# Shaping a nanobody against TonB

A lone tryptophan marks this site on TonB, lying between a proline-rich loop and a β-strand with which a binder can pair. The target comes from an endosymbiont of Tevnia jerichonana, and the binder is a nanobody. Every structure and outcome here is computed, so each verdict reflects how a predicted interface is rated, with no assay behind it.

Target sequence: MPLVRIPPRYPRRALLRRSEGHVVVQFTIDPDGGVSDPKVVEAEPKGFFEQAALRAIRGWKFQPQLENGVAVARSATQTIRFSLKK

Starting nanobody: QVQLVESGGGSVQAGGSLRLSCAASGSISSIQYMGWFRQAPGKEREGVAALRTSDGSTYYADSVKGRFTVSLDNAKNTVYLQMNSLKPEDTALYYCAAWSFRDGRFTVTLEEVYWGQGTQVTVSA

Computed backbone of the complex, before any changes:
């Protein structure tokens, strides 16, 4: 459940080729709600969107997970779609 | 459909302060996020600070934490960036942006990002 989501930048190379796709990113949501250790676990097509997705998700903030009233780290996965729709 | 107009840029000496403003108009009721990006010469545009309009949750890049504060005046539809303890490395063209996501069951899609024209900030040593 994200709180703040920095927008992914549509890569220039992908815009020029009119390429669309998605990236699946696995990451840790820290106790403060920030993102750490983001990694791409799937991308289609490969080589176009990975860095845009990683840069964006580092700016995302999520609601902390509480266990017994204490904020804890948890793992998460997010698919980010890149579309050229108006 | 959304227009963003920045102001408040200028030149200051290191250690100084500036406050940037960005007035939003148009179809703004659907905007989920507003924030600030910057681009220094020869570098890529980077996110500086952002907030979610519904609850005021904030984001800051590590390089500006503790020095910059983003805030929103809902009555004026204006987002601010208070920049304190400015350093020469903060020199850049600063852009206001507004954006939303469309959430699907398993995916999230970025809707159009609206950008202002930018306002220059120059910090001299």
């Amino acid at each position: 459940m994200p709180l703040v989501r920095i927008p992914p930048r549509y890569p220039r190379r992908a815009l020029l080729r009119r390429s669309e796709g998605h990236v699946v990113v696995q990451f840790t949501i820290d106790p403060d709600g920030g993102v750490s250790d983001p990694k791409v676990v799937e991308a289609e097509p490969k080589g176009f969107f990975e860095q845009a997705a990683l840069r964006a998700i580092r700016g995302w903030k999520f609601q902390p997970q509480l266990e017994n009233g204490v904020a804890v780290a948890r793992s998460a996965t997010q698919t980010i779609r890149f579309s050229l729709k108006k | 459909q959304v227009q963003l107009v920045e102001s408040g840029g200028g030149s200051v000496q290191a250690g100084g302060s500036l406050r940037l403003s960005c007035a939003a108009s148009g179809s703004i009721s659907s905007i989920q996020y507003m924030g600030w990006f910057r681009q220094a010469p020869g570098k890529e545009r980077e996110g500086v600070a952002a907030l979610r309009t519904s609850d005021g949750s904030t984001y800051y890049a590590d390089s500006v934490k503790g020095r910059f504060t983003v805030s929103l005046d809902n009555a004026k539809n204006t987002v601010y960036l208070q920049m304190n303890s400015l350093k020469p490395e903060d020199t850049a063209l600063y852009y206001c942006a507004a954006w939303s996501f469309r959430d699907g069951r398993f995916t999230v899609t970025l809707e159009e990002v609206y950008w202002g024209q930018g306002t220059q900030v120059t910090v001299s040593a």

Residues are numbered sequentially along each chain, without an antibody numbering scheme. Swaps are always in the binder, and each design is built from and compared with the current lead, initially the starting nanobody.

## CDR3 between the loop and the strand

The first design carries F106N/L110M, both in CDR3, and is predicted to be neither stronger nor weaker. F106 only grazes target Q78 and T79, whereas N106 forms backbone hydrogen bonds with them. L110 rests on target P7 and P8, and methionine shifts to P8 and Y10, while binder V108 loses target I80. Gains and losses may cancel.

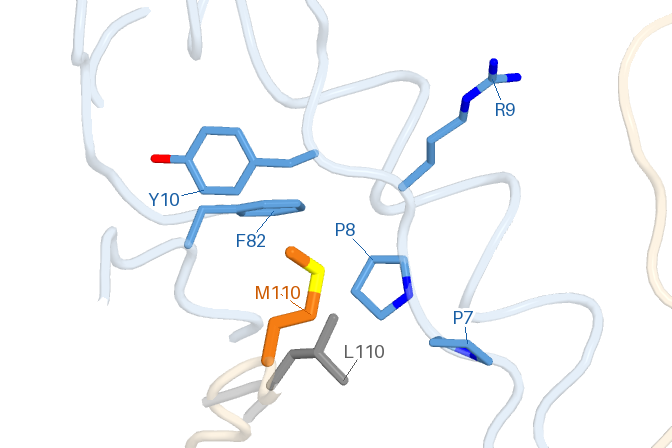
L110M beside target P7, P8 and Y10, with the old side chain gray, the new one orange and target residues blue. Dashes in these pictures mark polar contacts in a single prediction; the text counts only contacts that most of the models share.

Introduced alone, F106N leaves predicted affinity about the same. The backbone bonds to target Q78 and T79 appear again, and binder T109 meets target R81, but binder W99 loses its packing against target R5. The lead is unchanged.

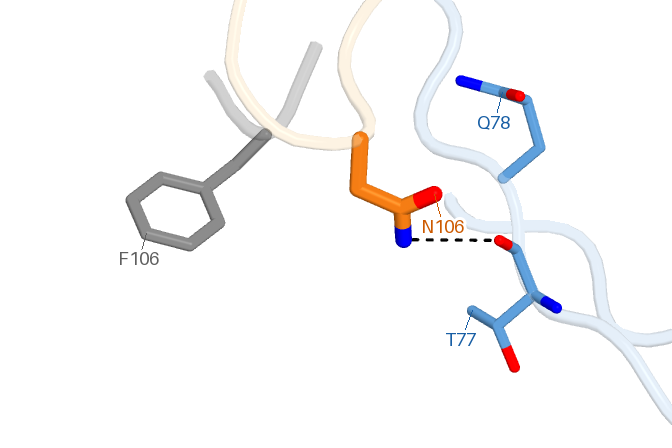
F106N near target T77 and Q78.

The sequence containing F101D is predicted to bind more loosely. In CDR3, F101 lies against target R5, P8 and W60, and the aspartate variant cannot be placed reliably. In this setting, a small charged group seems a poor substitute for the ring.

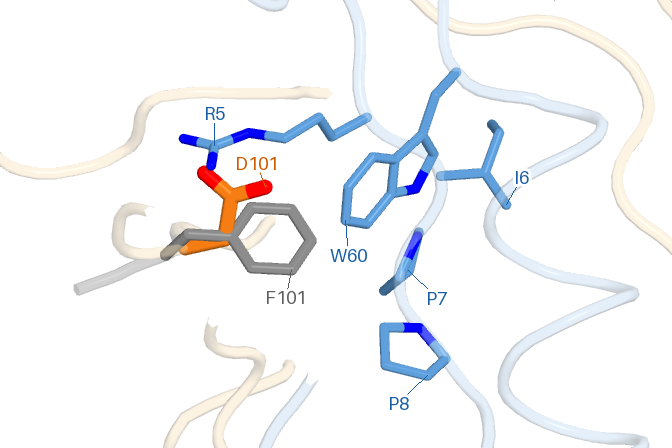
F101D laid onto the earlier design's pose, with target R5, P8 and W60.

## The CDRs around the target's N-terminal loop

For Y33N/F106N, the computed verdict is favorable. In CDR1, Y33 leans on target V4 and hydrogen-bonds to R5, while N33 merely brushes V4. Binder R52 also loses target L3. Along the strand, however, N106 makes its backbone bonds, T109 meets target R81, and L110 gains a backbone bond with R81.

Since F106N alone is neutral, Y33N appears to matter, either by itself or in partnership. Removing the bulky ring may let CDR3 settle against the strand. Both swaps enter the lead.

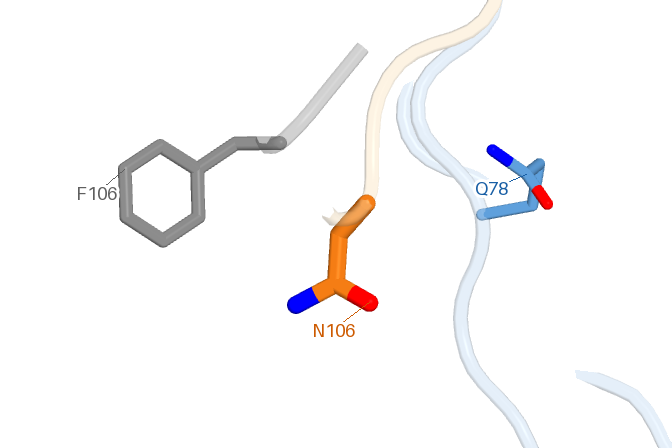
F106N beside target Q78.

With F101Y/E112K, both in CDR3, the predicted outcome is a decline. F101 now contacts target R5, P7, P8 and W60. Tyrosine hydrogen-bonds to the backbone of target R5 and I6 but gives up the prolines. E112 sits at the edge of target K85, and K112 makes no lasting contact, plausibly because like charges repel. Either swap could contribute.

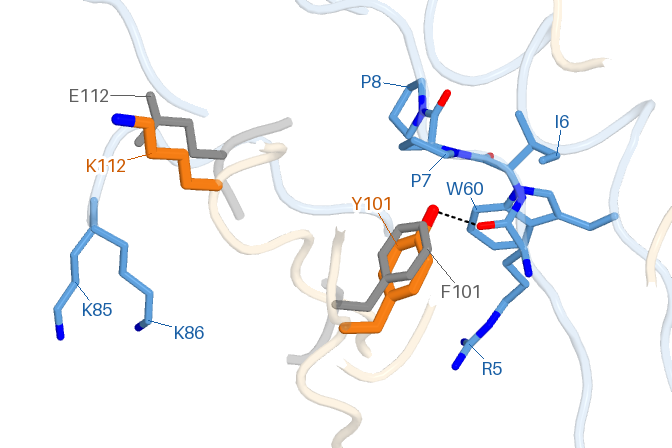
F101Y/E112K with target R5, P7, P8, W60 and K85.

The T58L/V108W variant is expected to be the weaker binder, and its placement is uncertain. T58, in CDR2, only skims target V4. V108, in CDR3, nestles against target W60, Q78 and I80 while its backbone pairs with T79 and R81. Tryptophan may be too large there, although the two swaps cannot be separated.

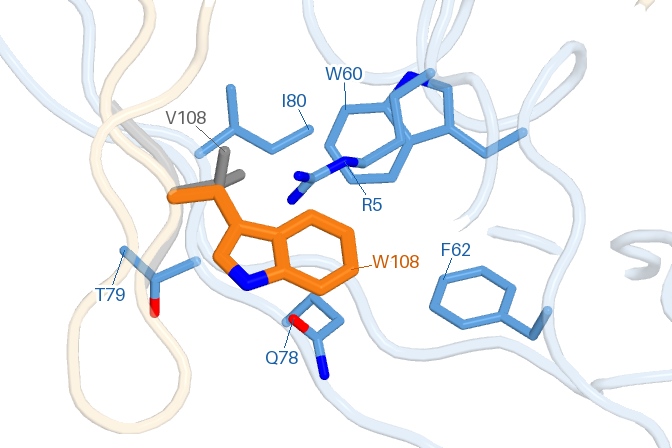
V108W among target W60, Q78, T79 and I80.

Introducing Y59D/N106F sharply compromises predicted affinity and leaves no dependable model of the complex. In CDR2, Y59 covers target V4 and I6, a greasy surface ill suited to aspartate. The other swap removes the asparagine that pairs with target Q78 and T79. Phenylalanine was tolerated there at the start, which casts suspicion on Y59D without isolating it.

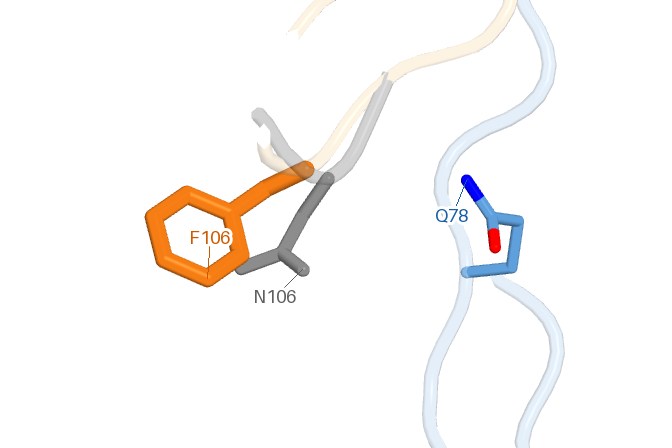
N106F beside target Q78.

The sequence containing Q32N is modelled as binding more loosely. Neither amide at this CDR1 position makes steady contact with the target. Elsewhere, binder E44 loses its salt bridge to target R55, binder R52 loses its bond to the backbone of target P2, and binder T107 gains target R81. Any effect is presumably indirect.

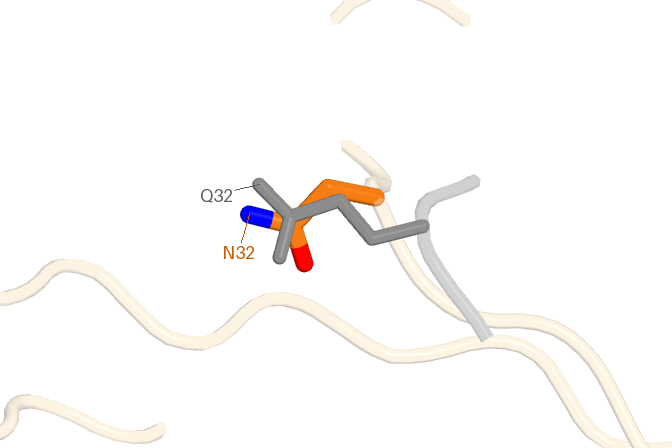
Q32N, with no target residue close enough to be drawn.

For F101Y alone, the predicted verdict is unfavorable. Tyrosine keeps target R5 and W60 and bonds to the backbone of I6, but again loses P7 and P8. Its hydroxyl apparently repositions the ring at a cost the hydrogen bond does not repay. This swap could therefore account for the earlier decline without E112K.

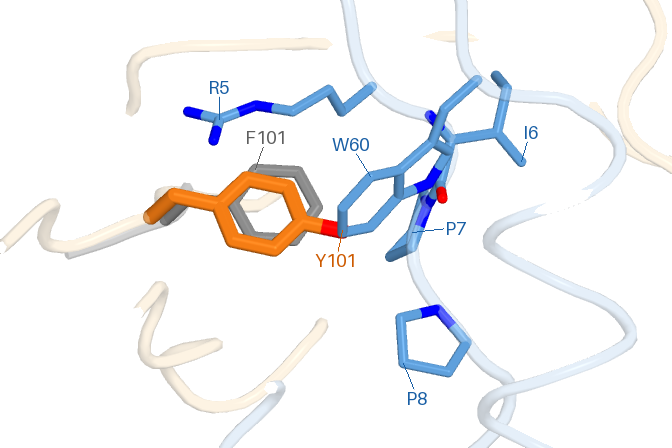
F101Y with target R5, I6, P7, P8 and W60.

With S57A, the computed outcome is essentially no change. Serine and alanine at this CDR2 position both sit at the fringe of target V4, so the hydroxyl seems dispensable. The lead remains Y33N/F106N.

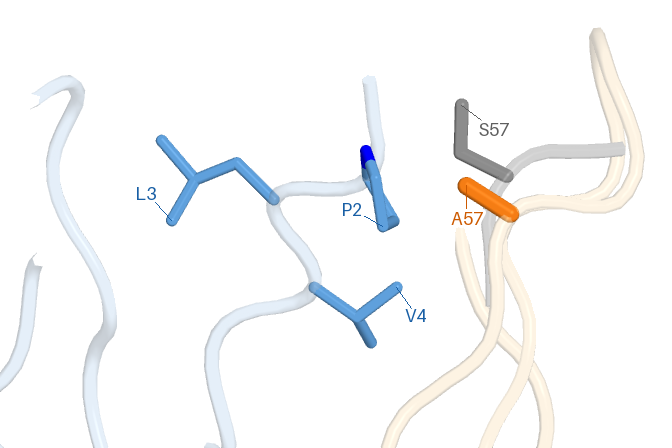
S57A near target P2, L3 and V4.

## The strand pairing and its neighbors

The N106V variant is predicted to be the weaker binder. Asparagine supports backbone bonds to target Q78 and T79, whereas the valine design has no reliable placement. Since phenylalanine was tolerated in the starting nanobody, hydrophobicity alone is an unlikely cause. Valine's branching next to the backbone may hinder the local shape of CDR3.

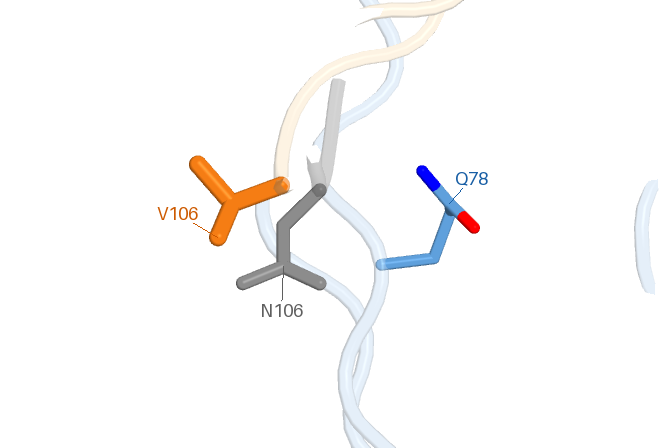
N106V beside target Q78.

Introducing T58E/F101R lowers predicted affinity severely, and the binding geometry becomes uncertain. Glutamate puts a charge near target V4, while arginine replaces the ring lying against target R5, P7, P8 and W60. Repulsion from R5 is a reasonable explanation, but T58E may share the responsibility.

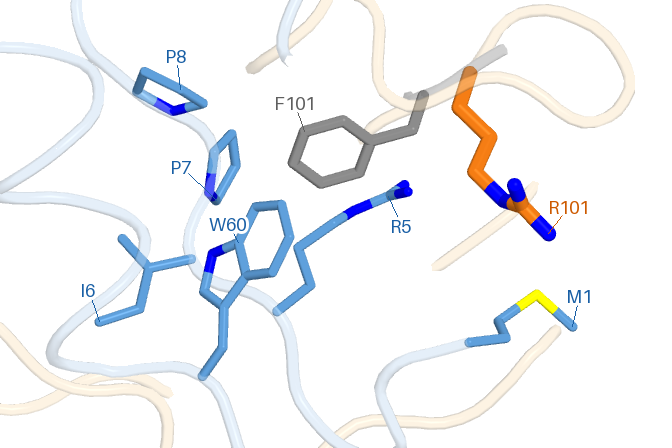
F101R with target R5, P7, P8 and W60.

The sequence containing Y59T/V108I is expected to bind more loosely. Threonine loses tyrosine's cover of target V4 and I6, only brushing L3 and V4. I108 keeps target W60, Q78 and the backbone bond with T79, but loses I80 and the bond with R81. Binder W99 also leaves target I6. Both patches erode, so neither swap can be singled out.

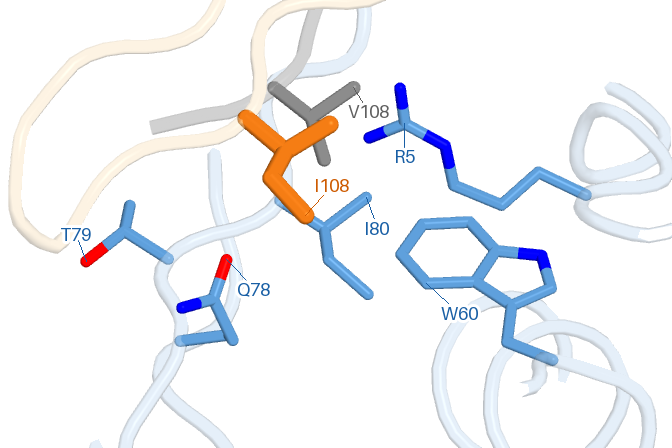
V108I among target W60, Q78, T79 and I80.

For L110V, the computed verdict is strongly favorable. Leucine touches target P7 and P8 and pairs its backbone with R81. Valine lets go of P7 but extends the pairing to S83, and binder N106 gains a hydrogen bond to target T77. Binder F101 meanwhile loses target P8. Valine is compact and favors β-structure, which may help this stretch of CDR3 lie along the target strand. L110V joins the lead.

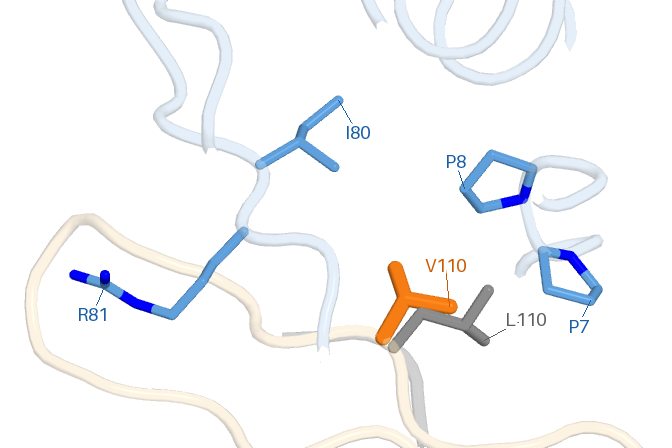
L110V with target P7, P8, I80 and R81.

When F101D is made in this lead, the predicted outcome is an improvement. The ring's contacts with target R5, P7 and W60 give way to a salt bridge with R5. Binder V108 now also rests against R5, though it loses target I80.

The same swap fared worse in the starting nanobody, which lacked Y33N, F106N and L110V. Perhaps longer strand pairing now holds CDR3 in place, making the ring expendable and allowing aspartate to meet the arginine. F101D is carried forward.

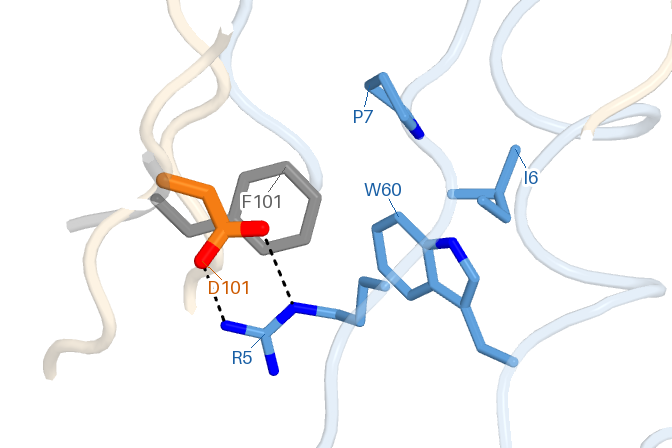
F101D with target R5, I6, P7 and W60.

The G104D variant is predicted to be neither stronger nor weaker. Neither glycine nor aspartate at this CDR3 position holds a contact with the target, so the added charge appears to find no partner. The lead stays as it is.

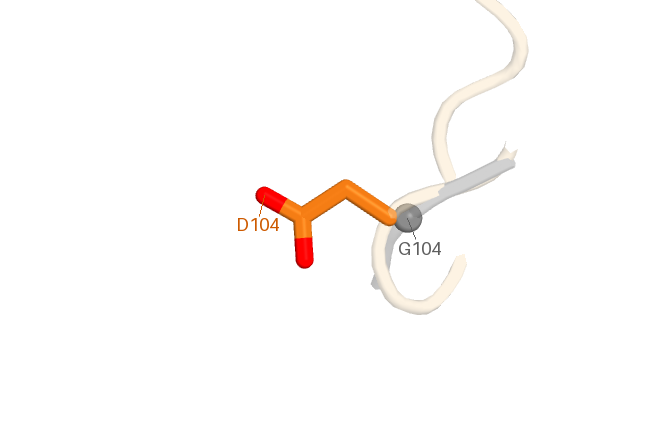
G104D, with no target residue close enough to be drawn.

## The assembled interface

The best design overall is Y33N/F101D/F106N/L110V. It is predicted to bind far better than the starting nanobody, and its interface is modelled with confidence.

Final nanobody: QVQLVESGGGSVQAGGSLRLSCAASGSISSIQNMGWFRQAPGKEREGVAALRTSDGSTYYADSVKGRFTVSLDNAKNTVYLQMNSLKPEDTALYYCAAWSDRDGRNTVTVEEVYWGQGTQVTVSA

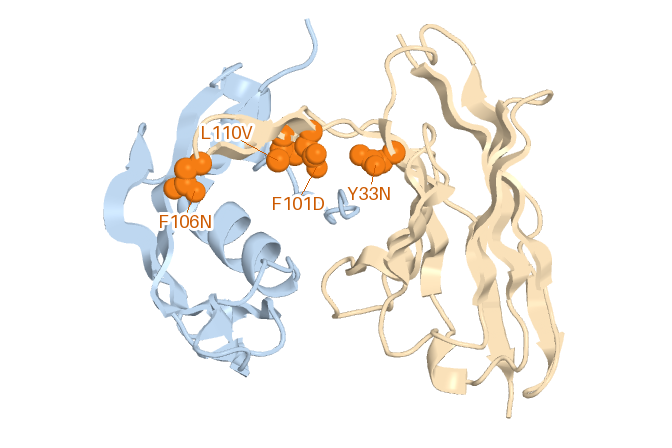
The whole final complex, with the target pale blue, the binder pale orange and side chains that differ from the start as orange spheres.

The predictions favor a CDR3 that pairs its backbone with the target strand from T77 to S83. Asparagine suits binder position 106, and compact valines suit 108 and 110, where they also contact target W60. Small, polar asparagine is favored at 33 in company with N106.

Around the target's N-terminal loop, the modelled interface relies on aromatic side chains: binder Y59 against target V4 and I6, and binder F37 and W99 against I6 and P7. Binder R52 bonds to the backbone of target P2 and L3. Acidic residues answer the target's positive charges, with binder D101 and D103 at R5 and binder E111 at K85. Aspartate at 101 is favored only with the other three swaps present, and phenylalanine does better in the starting nanobody.

The predictions argue against tyrosine at 101, valine at 106 and asparagine at 32. More tentatively, since these swaps come only in pairs, they discourage removing the ring at 59, enlarging 108, or placing positive charge near target R5 and K85.